# Designing a minibinder against Chlorovirus phosphoglycerate mutase

The target is a phosphoglycerate mutase from Chlorovirus, or possibly one domain of it. Its site combines loops rich in lysine and arginine with a helical surface that exposes nonpolar side chains.

Target sequence: MEILLIRHGEKYKSVLSEDGITRSKNMTEYFRHHRPSDVSMPTHVIAMKPRKKTSSTRCVDTVATFAKENNLPLYVIFTREEIKPLVRFIKSLPKHSVPLICWEHHWLVNIARELDVPVLNWNSTPMTLNVDTKVFNVLWKITPQLFESYNTFDVDNGYIGYYFHPLREKYCKVYLN

Starting binder, 63 residues: MIRIEPFAKGSVLYFDVTREDDDGNEQSEQVFIDLDDEDDDYTLEDLIRDATALIKMALEYIK

In silico complex, binder last:
């Protein structure tokens, strides 16, 4: 299983800005024609569920066109804080799945930690470092092989798959989209 | 012993969560909420709900 994490697109107040709408519309072109060679095409799309009828749909709006254009299932099940049920759902998917998850940025780190991704310093990760700078073009790739390797004593083989990689660092792949 | 230390920096509300074991060793984790990224209808009840979830997750990480 290959897990892909993104933030919602650029926003103005509660909704996608013009740049955010453009990013959403271009996502199919990105994955079909500009995708890094070591990133797979998504097989499932998961977006954060708004808690109230008046709450922003910007996470859904970021990925909905992509899901529709590629005939992918779009899951809008869990609210922002329901990280444990989200991770259980991700782990319940078929083992060859490539879920693309769109969430609010300060919860993305918690999703990654709940997936047992080894990060040297969560406070220095691109999404954490960019709390004040508003970064919207980062894609994180996580492989489920890391979780199995942590439980097996085969540390070298466990780290062959993929780590979180801060922009300047060696632990995961960070991709601009 | 569990210590929760809230502080604000700009629009970001941080929580430093610390656990001290019986030997006095401390382990800490930081979680946060960026209030500028929240919806216009974000209430105190929403904040308490989110902060509670984040603090609980931080406590699990520092065992």
């Amino acid at each position: 299983m290959e897990i892909l994490l993104i933030r919602h697109g650029e926003k103005y107040k509660s909704v996608l800005s013009e740049d955010g709408i453009t990013r959403s519309k271009n996502m199919t072109e990105y994955f079909r024609h500009h995708r890094p060679s070591d990133v797979s095409m998504p097989t499932h799309v998961i977006a954060m569920k708004p808690r109230k009828k008046t709450s922003s749909t910007r996470c859904v709006d970021t990925v909905a066109t992509f899901a529709k254009e590629n005939n992918l299932p779009l899951y809008v099940i869990f609210t922002r804080e329901e990280i444990k049920p989200l991770v259980r759902f991700i782990k319940s998917l078929p083992k060859h799945s490539v879920p693309l998850i769109c969430w609010e940025h300060h919860w993305l780190v918690n999703i990654a930690r709940e997936l047992d991704v080894p990060v040297l310093n969560w406070n220095s990760t691109p999404m954490t470092l960019n709390v004040d700078t508003k970064v919207f073009n980062v894609l994180w790739k996580i492989t489920p092989q890391l979780f199995e390797s942590y439980n097996t004593f085969d540390v070298d083989n466990g780290y062959i798959g993929y780590y979180f990689h801060p922009l300047r660092e060696k632990y995961c792949k960070v991709y601009l989209n | 012993m569990i210590r929760i230390e809230p502080f604000a920096k700009g629009s970001v509300l941080y929580f430093d969560v610390t656990r001290e074991d019986d030997d006095g060793n401390e382990q800490s984790e930081q979680v946060f909420i960026d209030l500028d990224d929240e919806d216009d209808d974000y209430t105190l009840e929403d904040l308490i709900r989110d902060a509670t979830a984040l603090i609980k997750m931080a406590l699990e990480y520092i065992k």

All structures here are computed, and each verdict on binding is a prediction drawn from them, not a measurement. Each mutant is compared with the baseline, the best design so far.

## D40N

The binder's loop residue Asp40 only grazes the target's Lys13 and Ser14. Does D40N cost any predicted binding?

No, it holds about level, and the baseline stays. Asn40 makes no steady target contact, which suggests that this charge contributes little.

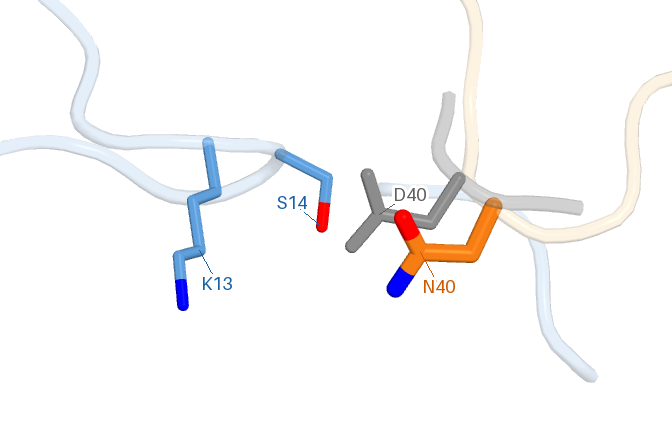
D40N near the target's Lys13 and Ser14, with the old side chain gray, the new one orange and target residues blue. Each close-up shows one of several predicted models, with close polar atoms joined by dashes; the text goes by what most predictions agree on, which may be fewer bonds.

## A53W

Ala53, in the binder's helix, packs against the target's Glu81 and Trp107. Is A53W likely to harm binding?

Yes, it is predicted to be worse and is dropped. The mutant cannot be placed confidently on the target, perhaps because the indole ring is too bulky for this spot.

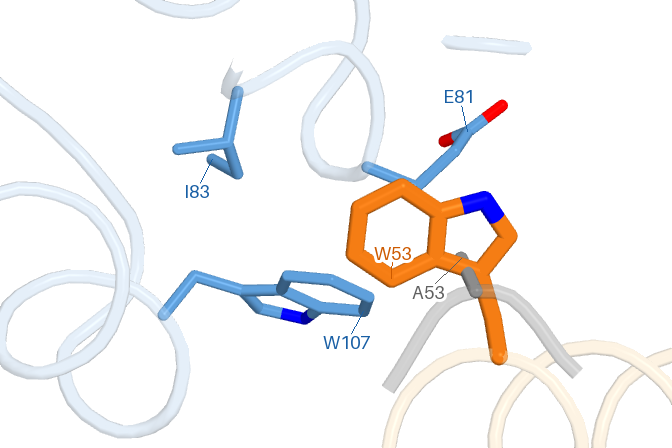
A53W with the target's Glu81, Ile83 and Trp107.

## L54M

The binder's next helix residue, Leu54, rests on the target's Trp107. Would L54M make the binder better?

Probably, yes, and it becomes the baseline. Met54 still meets Trp107, and its flexible, unbranched chain may fit the ring more comfortably. Elsewhere, the binder's Asp34 and Tyr42 gain hydrogen bonds to the target's His106 and Arg80, respectively, while Asp37 and Asp50 lose some contacts.

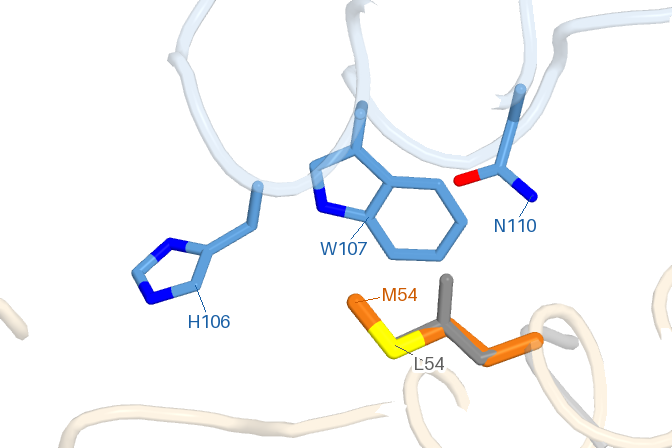
L54M with the target's His106, Trp107 and Asn110.

## T43D

Thr43, in the binder's loop, only brushes the target's Lys52. Does T43D carry a cost in modelled binding?

No, it brings a gain and joins the baseline. Asp43 forms a salt bridge with Lys52, and the binder's Asp41 picks up hydrogen bonds to the target's Ser55. The added negative charge probably helps anchor the loop on this basic surface.

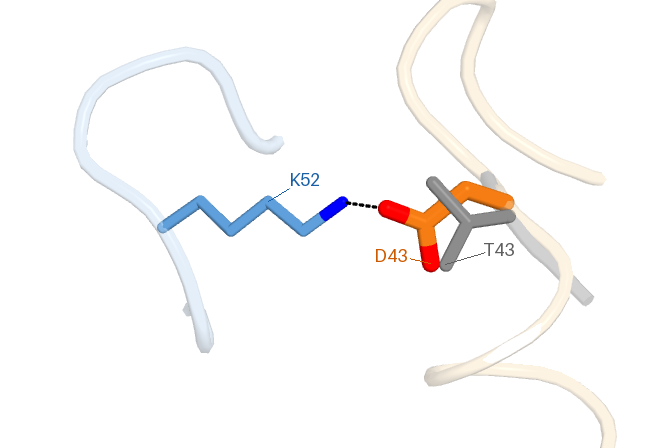
T43D beside the target's Lys52.

## D46E+Y61S

In the binder's helix, Asp46 forms salt bridges with the target's Arg51 and Lys52, while Tyr61 packs against Arg113 and hydrogen-bonds to Glu114. Is D46E+Y61S likely to be harmful?

Yes, predicted binding is far worse, and neither substitution is kept. Glu46 preserves the salt bridges, but Ser61 hardly reaches Arg113. Losing the aromatic ring is a plausible cause, though the pair leaves the blame uncertain.

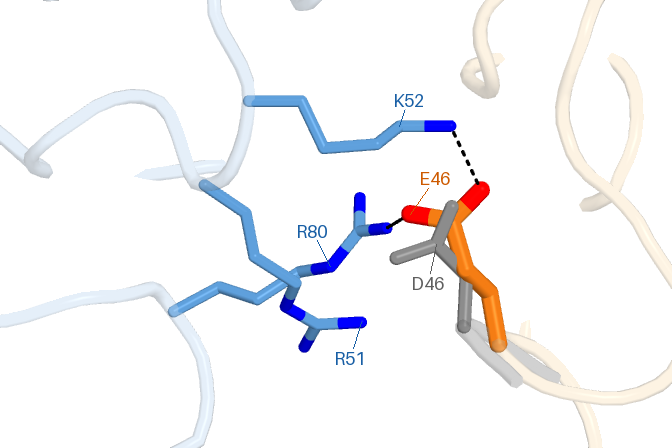
D46E, from the D46E+Y61S mutant, with the target's Arg51, Lys52 and Arg80.

## A53V

The binder's Ala53 still sits against the target's Glu81 and Trp107. Would A53V improve the binder?

Probably not; it looks unchanged, so alanine stays. Val53 touches the same residues, suggesting room for a modestly larger side chain but no reward for it.

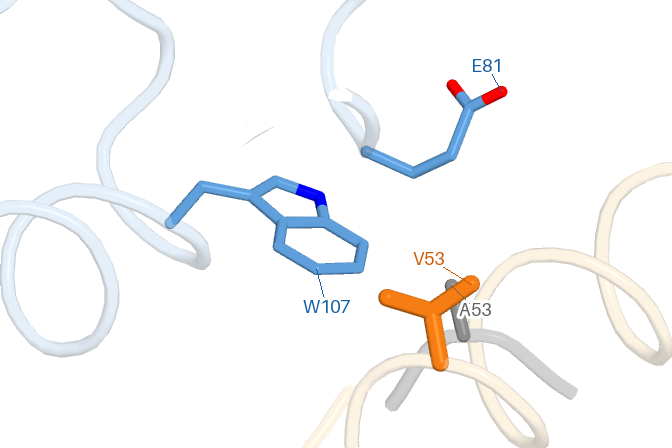
A53V with the target's Glu81 and Trp107.

## A53Y

Does A53Y, at that same binder contact with the target's Glu81 and Trp107, cost any predicted binding?

Yes, a great deal, and it is discarded. Tyr53 reaches both residues, but contacts shift elsewhere, with the binder's Asp34 and Asp41 losing hydrogen bonds. As with tryptophan, a large ring may keep the helix from seating properly.

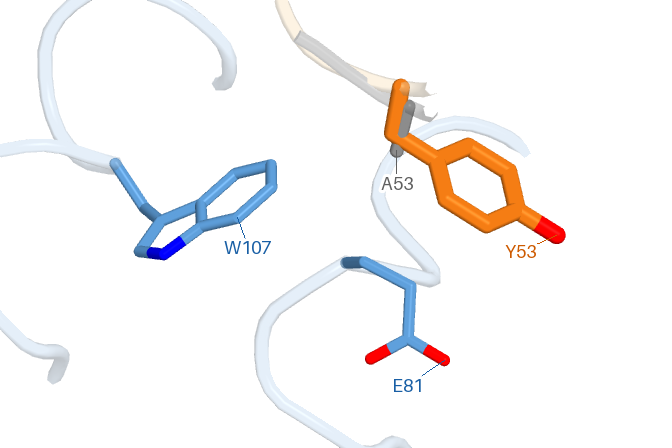
A53Y with the target's Glu81 and Trp107.

## E29D+M57F

The binder's strand residue Glu29 forms a salt bridge with the target's Arg113, and its helix residue Met57 packs against Ile83 and Asn110. Is E29D+M57F likely to hurt binding?

No, it is likely beneficial, and both substitutions enter the baseline. Asp29 keeps the salt bridge, while Phe57 extends the packing to Lys84 and Trp107. The ring may fill this patch more fully, although this mutant alone cannot separate the two effects.

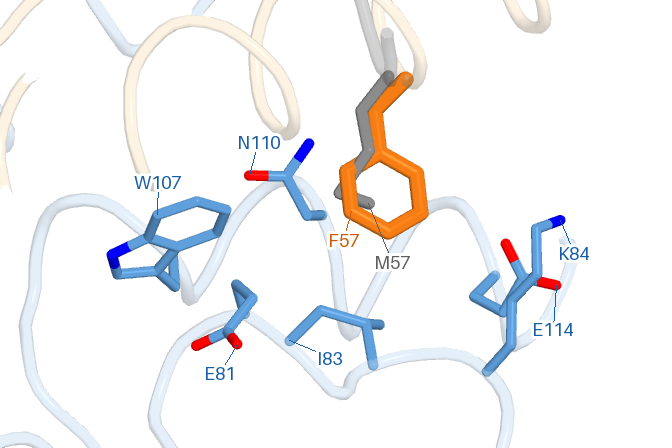
M57F, from the E29D+M57F mutant, with the target's Glu81, Ile83, Lys84, Trp107, Asn110 and Glu114.

## Y42Q

The binder's loop residue Tyr42 now lies only loosely against the target's Arg51 and Arg80. Would Y42Q make a better binder?

Probably not; it looks worse, and tyrosine stays. Gln42 is just as loosely engaged, so the contacts do not explain the decline.

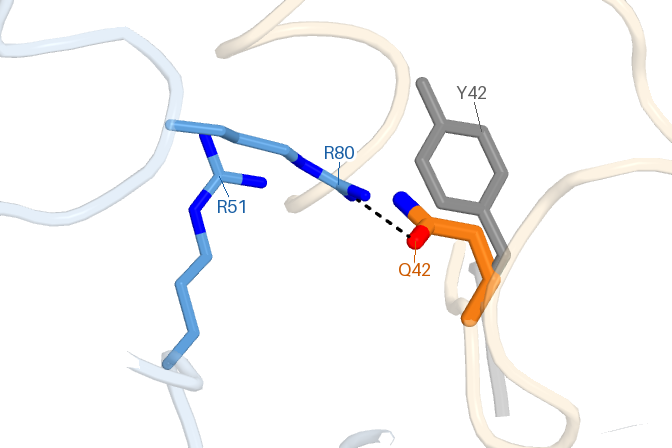
Y42Q near the target's Arg51 and Arg80.

## D50L

Asp50, in the binder's helix, forms salt bridges with the target's Arg51 and Arg80, packs against Trp107 and lies near the like-charged Glu81. Does D50L cost anything in computed binding?

Yes, the loss is large, and the mutant is dropped. No reliable binding position emerges. Leucine cannot pair with the arginines, and that probably outweighs any relief from repulsion by Glu81.

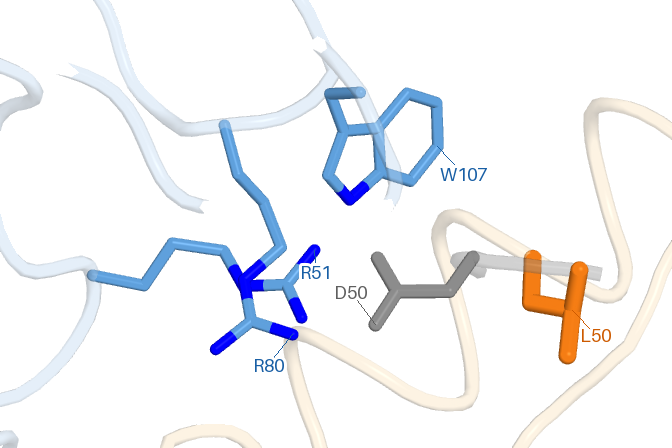
D50L laid onto the earlier design's pose, with the target's Arg51, Arg80 and Trp107.

## F57Y

The binder's Phe57 packs against the target's Ile83, Lys84, Trp107 and Asn110. Is F57Y likely to be harmful?

No, it is likely neutral, and phenylalanine remains. Tyr57 gives up Asn110 but keeps the other packing and hydrogen-bonds to the backbone of Glu81 and Ile83. Those bonds may only repay the cost of taking a hydroxyl out of water.

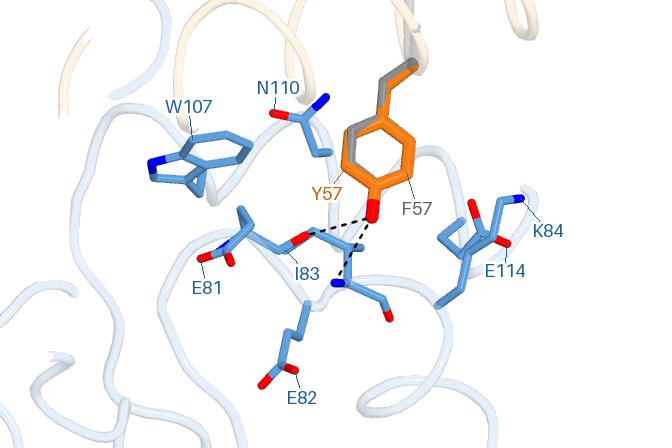
F57Y with nearby target residues, including Glu81, Ile83, Lys84 and Trp107.

## D37W+F57I

The binder's loop residue Asp37 holds the target's Lys11 through a salt bridge and a backbone hydrogen bond, close to the acidic Glu104. Phe57 covers the patch around Ile83 and Trp107. Would D37W+F57I improve the binder?

Probably not; it looks far worse and is set aside. Trp37 spreads over the target's Arg7, His8, Lys11, His105, Thr133 and Phe136 but loses the polar bonds, while Ile57 no longer reaches Lys84 or Trp107. Either loss could be responsible.

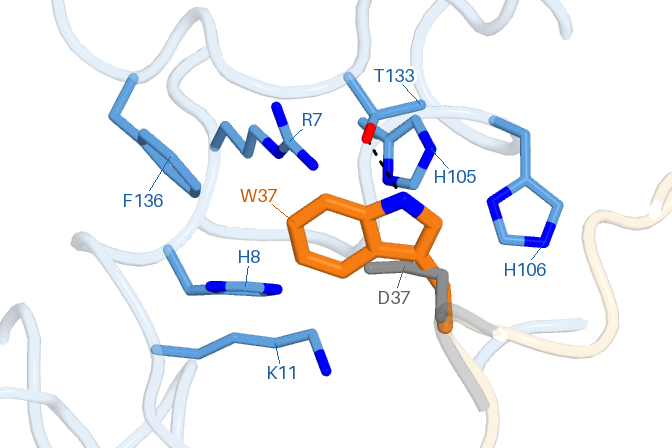
D37W, from the D37W+F57I mutant, among target residues including Arg7, Lys11, His105 and Phe136.

## E60D

Glu60, late in the binder's helix, pairs with the target's Lys84 and sits near the acidic Glu114. Does E60D cost any predicted binding?

No, binding holds, and the baseline is unchanged. The shorter Asp60 scarcely reaches Lys84 but also leaves Glu114 behind, so lost attraction and lost repulsion may cancel.

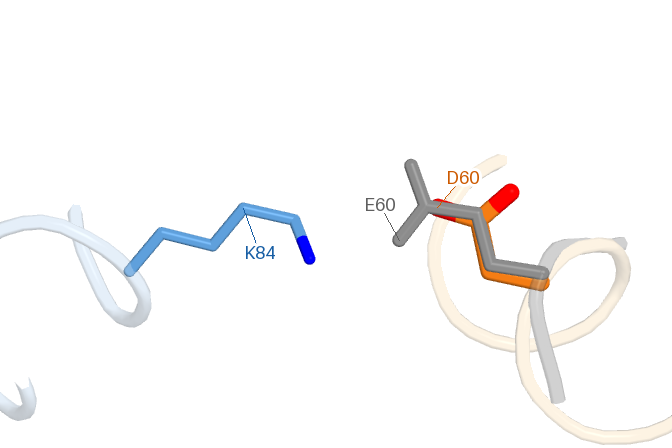
E60D beside the target's Lys84.

## D34A+D41E

The binder's strand residue Asp34 makes a backbone hydrogen bond with the target's His106. Its loop residue Asp41 hydrogen-bonds with Lys52, Thr54 and Ser55. Is D34A+D41E likely to harm binding?

Yes, it is likely harmful and is not kept. Ala34 hardly meets His106. Glu41 retains the backbone bond to Lys52 and packs on Thr54, but loses the hydrogen bonds to Thr54 and Ser55. Both changes may contribute.

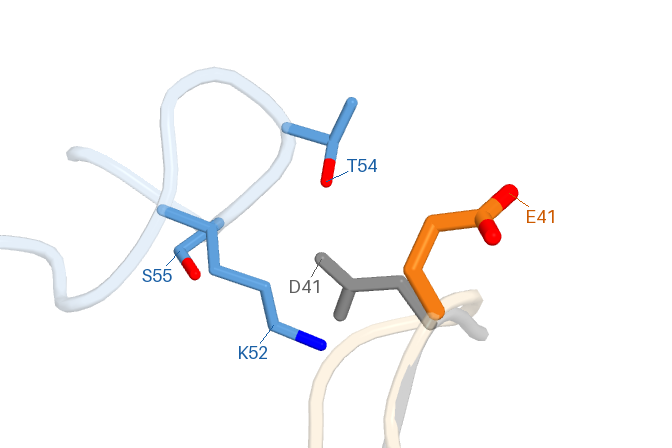
D41E, from the D34A+D41E mutant, with the target's Lys52, Thr54 and Ser55.

## D29E

The binder's Asp29 pairs with the target's Arg113. Would D29E, restoring the starting residue, make the binder better?

Probably not; it looks about the same, so aspartate stays. Glu29 makes the same salt bridge. Since either acid serves, the earlier gain from E29D+M57F most likely comes from Phe57.

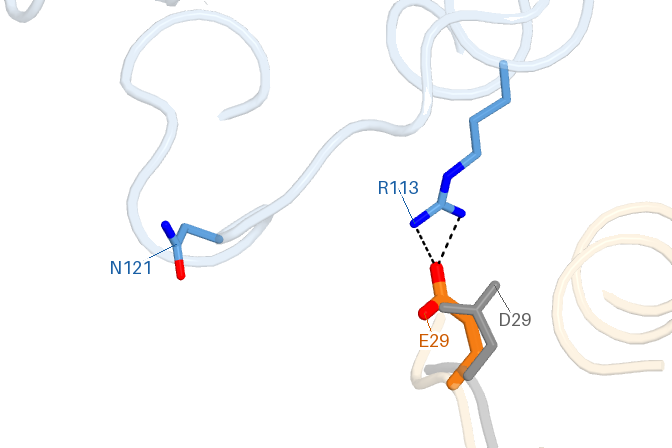
D29E with the target's Arg113 and Asn121.

## D41E+Y42R

In the binder's loop, Asp41 bonds with the target's Lys52, Thr54 and Ser55, while Tyr42 skims Arg51 and Arg80. Does D41E+Y42R cost any modelled binding?

Yes, binding is expected to weaken, and the baseline stands. Glu41 loses its hydrogen bonds, Arg42 brings positive charge close to Arg80, and the binder's Asp39 lets go of the target's Ser56. Excess length and repulsion are both plausible causes, but neither is isolated.

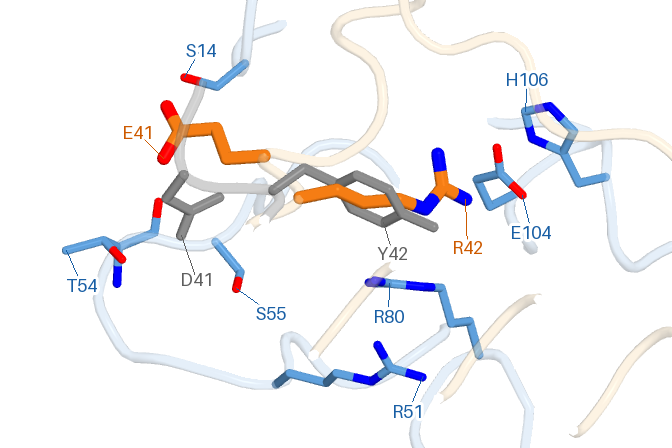
D41E+Y42R with target residues including Arg51, Thr54, Ser55 and Arg80.

## D39H

The binder's loop residue Asp39 forms a salt bridge with the target's Arg58, packs against Ser56 and hydrogen-bonds to its backbone. Is D39H likely to be harmful?

Yes, it is predicted to bind less well and is dropped. His39 has no lasting contact with the target, probably because a largely neutral ring cannot replace a compact carboxylate here.

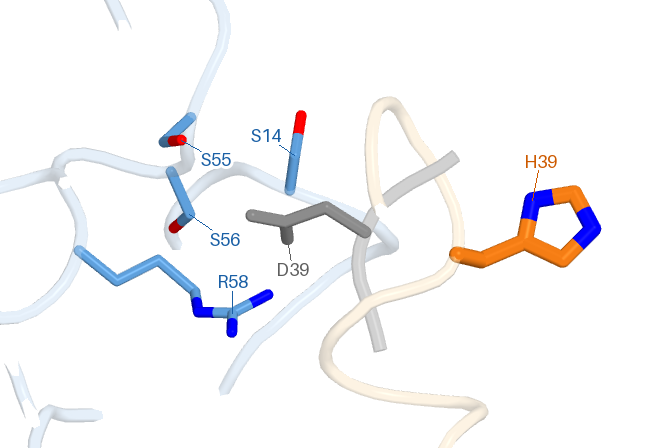
D39H with the target's Ser14, Ser55, Ser56 and Arg58.

## R49E+M54L

In the binder's helix, Arg49 forms a salt bridge with the target's Glu81 and packs against Arg51 despite their shared charge. Met54 now touches both His106 and Trp107. Would R49E+M54L improve the binder?

Probably not; it looks worse, and neither substitution is kept. Glu49 still lies against Arg51 but now faces the like-charged Glu81, and Leu54 touches only Trp107. Undoing the favorable L54M may account for the decline, so the effect of Glu49 is uncertain.

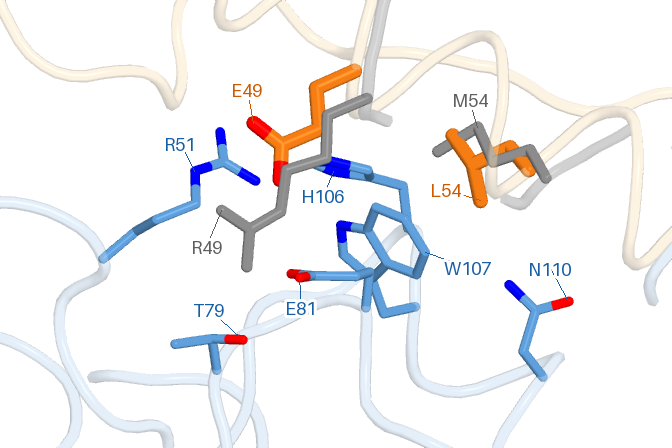
R49E+M54L with target residues including Arg51, Glu81, His106 and Trp107.

## What the target wants from a binder

The best design carries E29D+T43D+L54M+M57F. It is predicted to bind far better than the start, with a confidently modelled interface.

Final sequence: MIRIEPFAKGSVLYFDVTREDDDGNEQSDQVFIDLDDEDDDYDLEDLIRDATAMIKFALEYIK

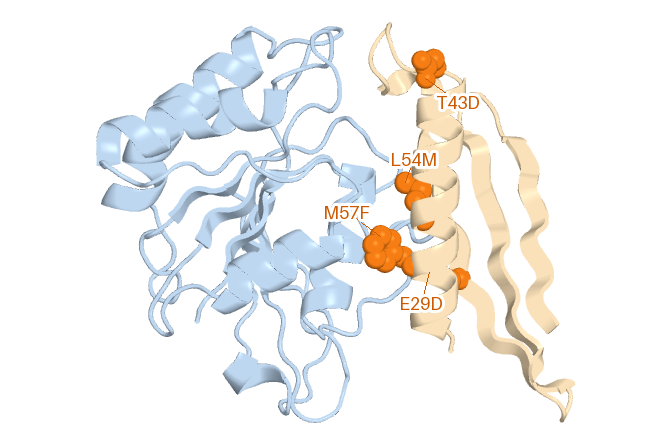
The final complex, with the target pale blue, the binder pale orange and side chains that differ from the start as orange spheres.

The predictions favor acidic side chains facing the target's basic loops. The binder's Asp50 pairs with Arg51 and Arg80, Asp39 with Arg58, and Asp43 with Lys52, and single substitutions support each choice. Asp37, Asp41 and Asp46 also make polar contacts, but are changed only in pairs. Asp40 can lose its charge, and positions 29 and 60 accept either acid.

Around the target's Trp107 and Ile83, the predictions favor nonpolar packing of the right size: alanine or valine at binder position 53, methionine at 54, and phenylalanine or tyrosine at 57. Tyr42 appears worth keeping, as does Tyr61 against the target's Arg113, on less direct evidence.

They argue against large rings at position 53, against removing the charge at 39 or 50 and, more tentatively, against lengthening Asp41.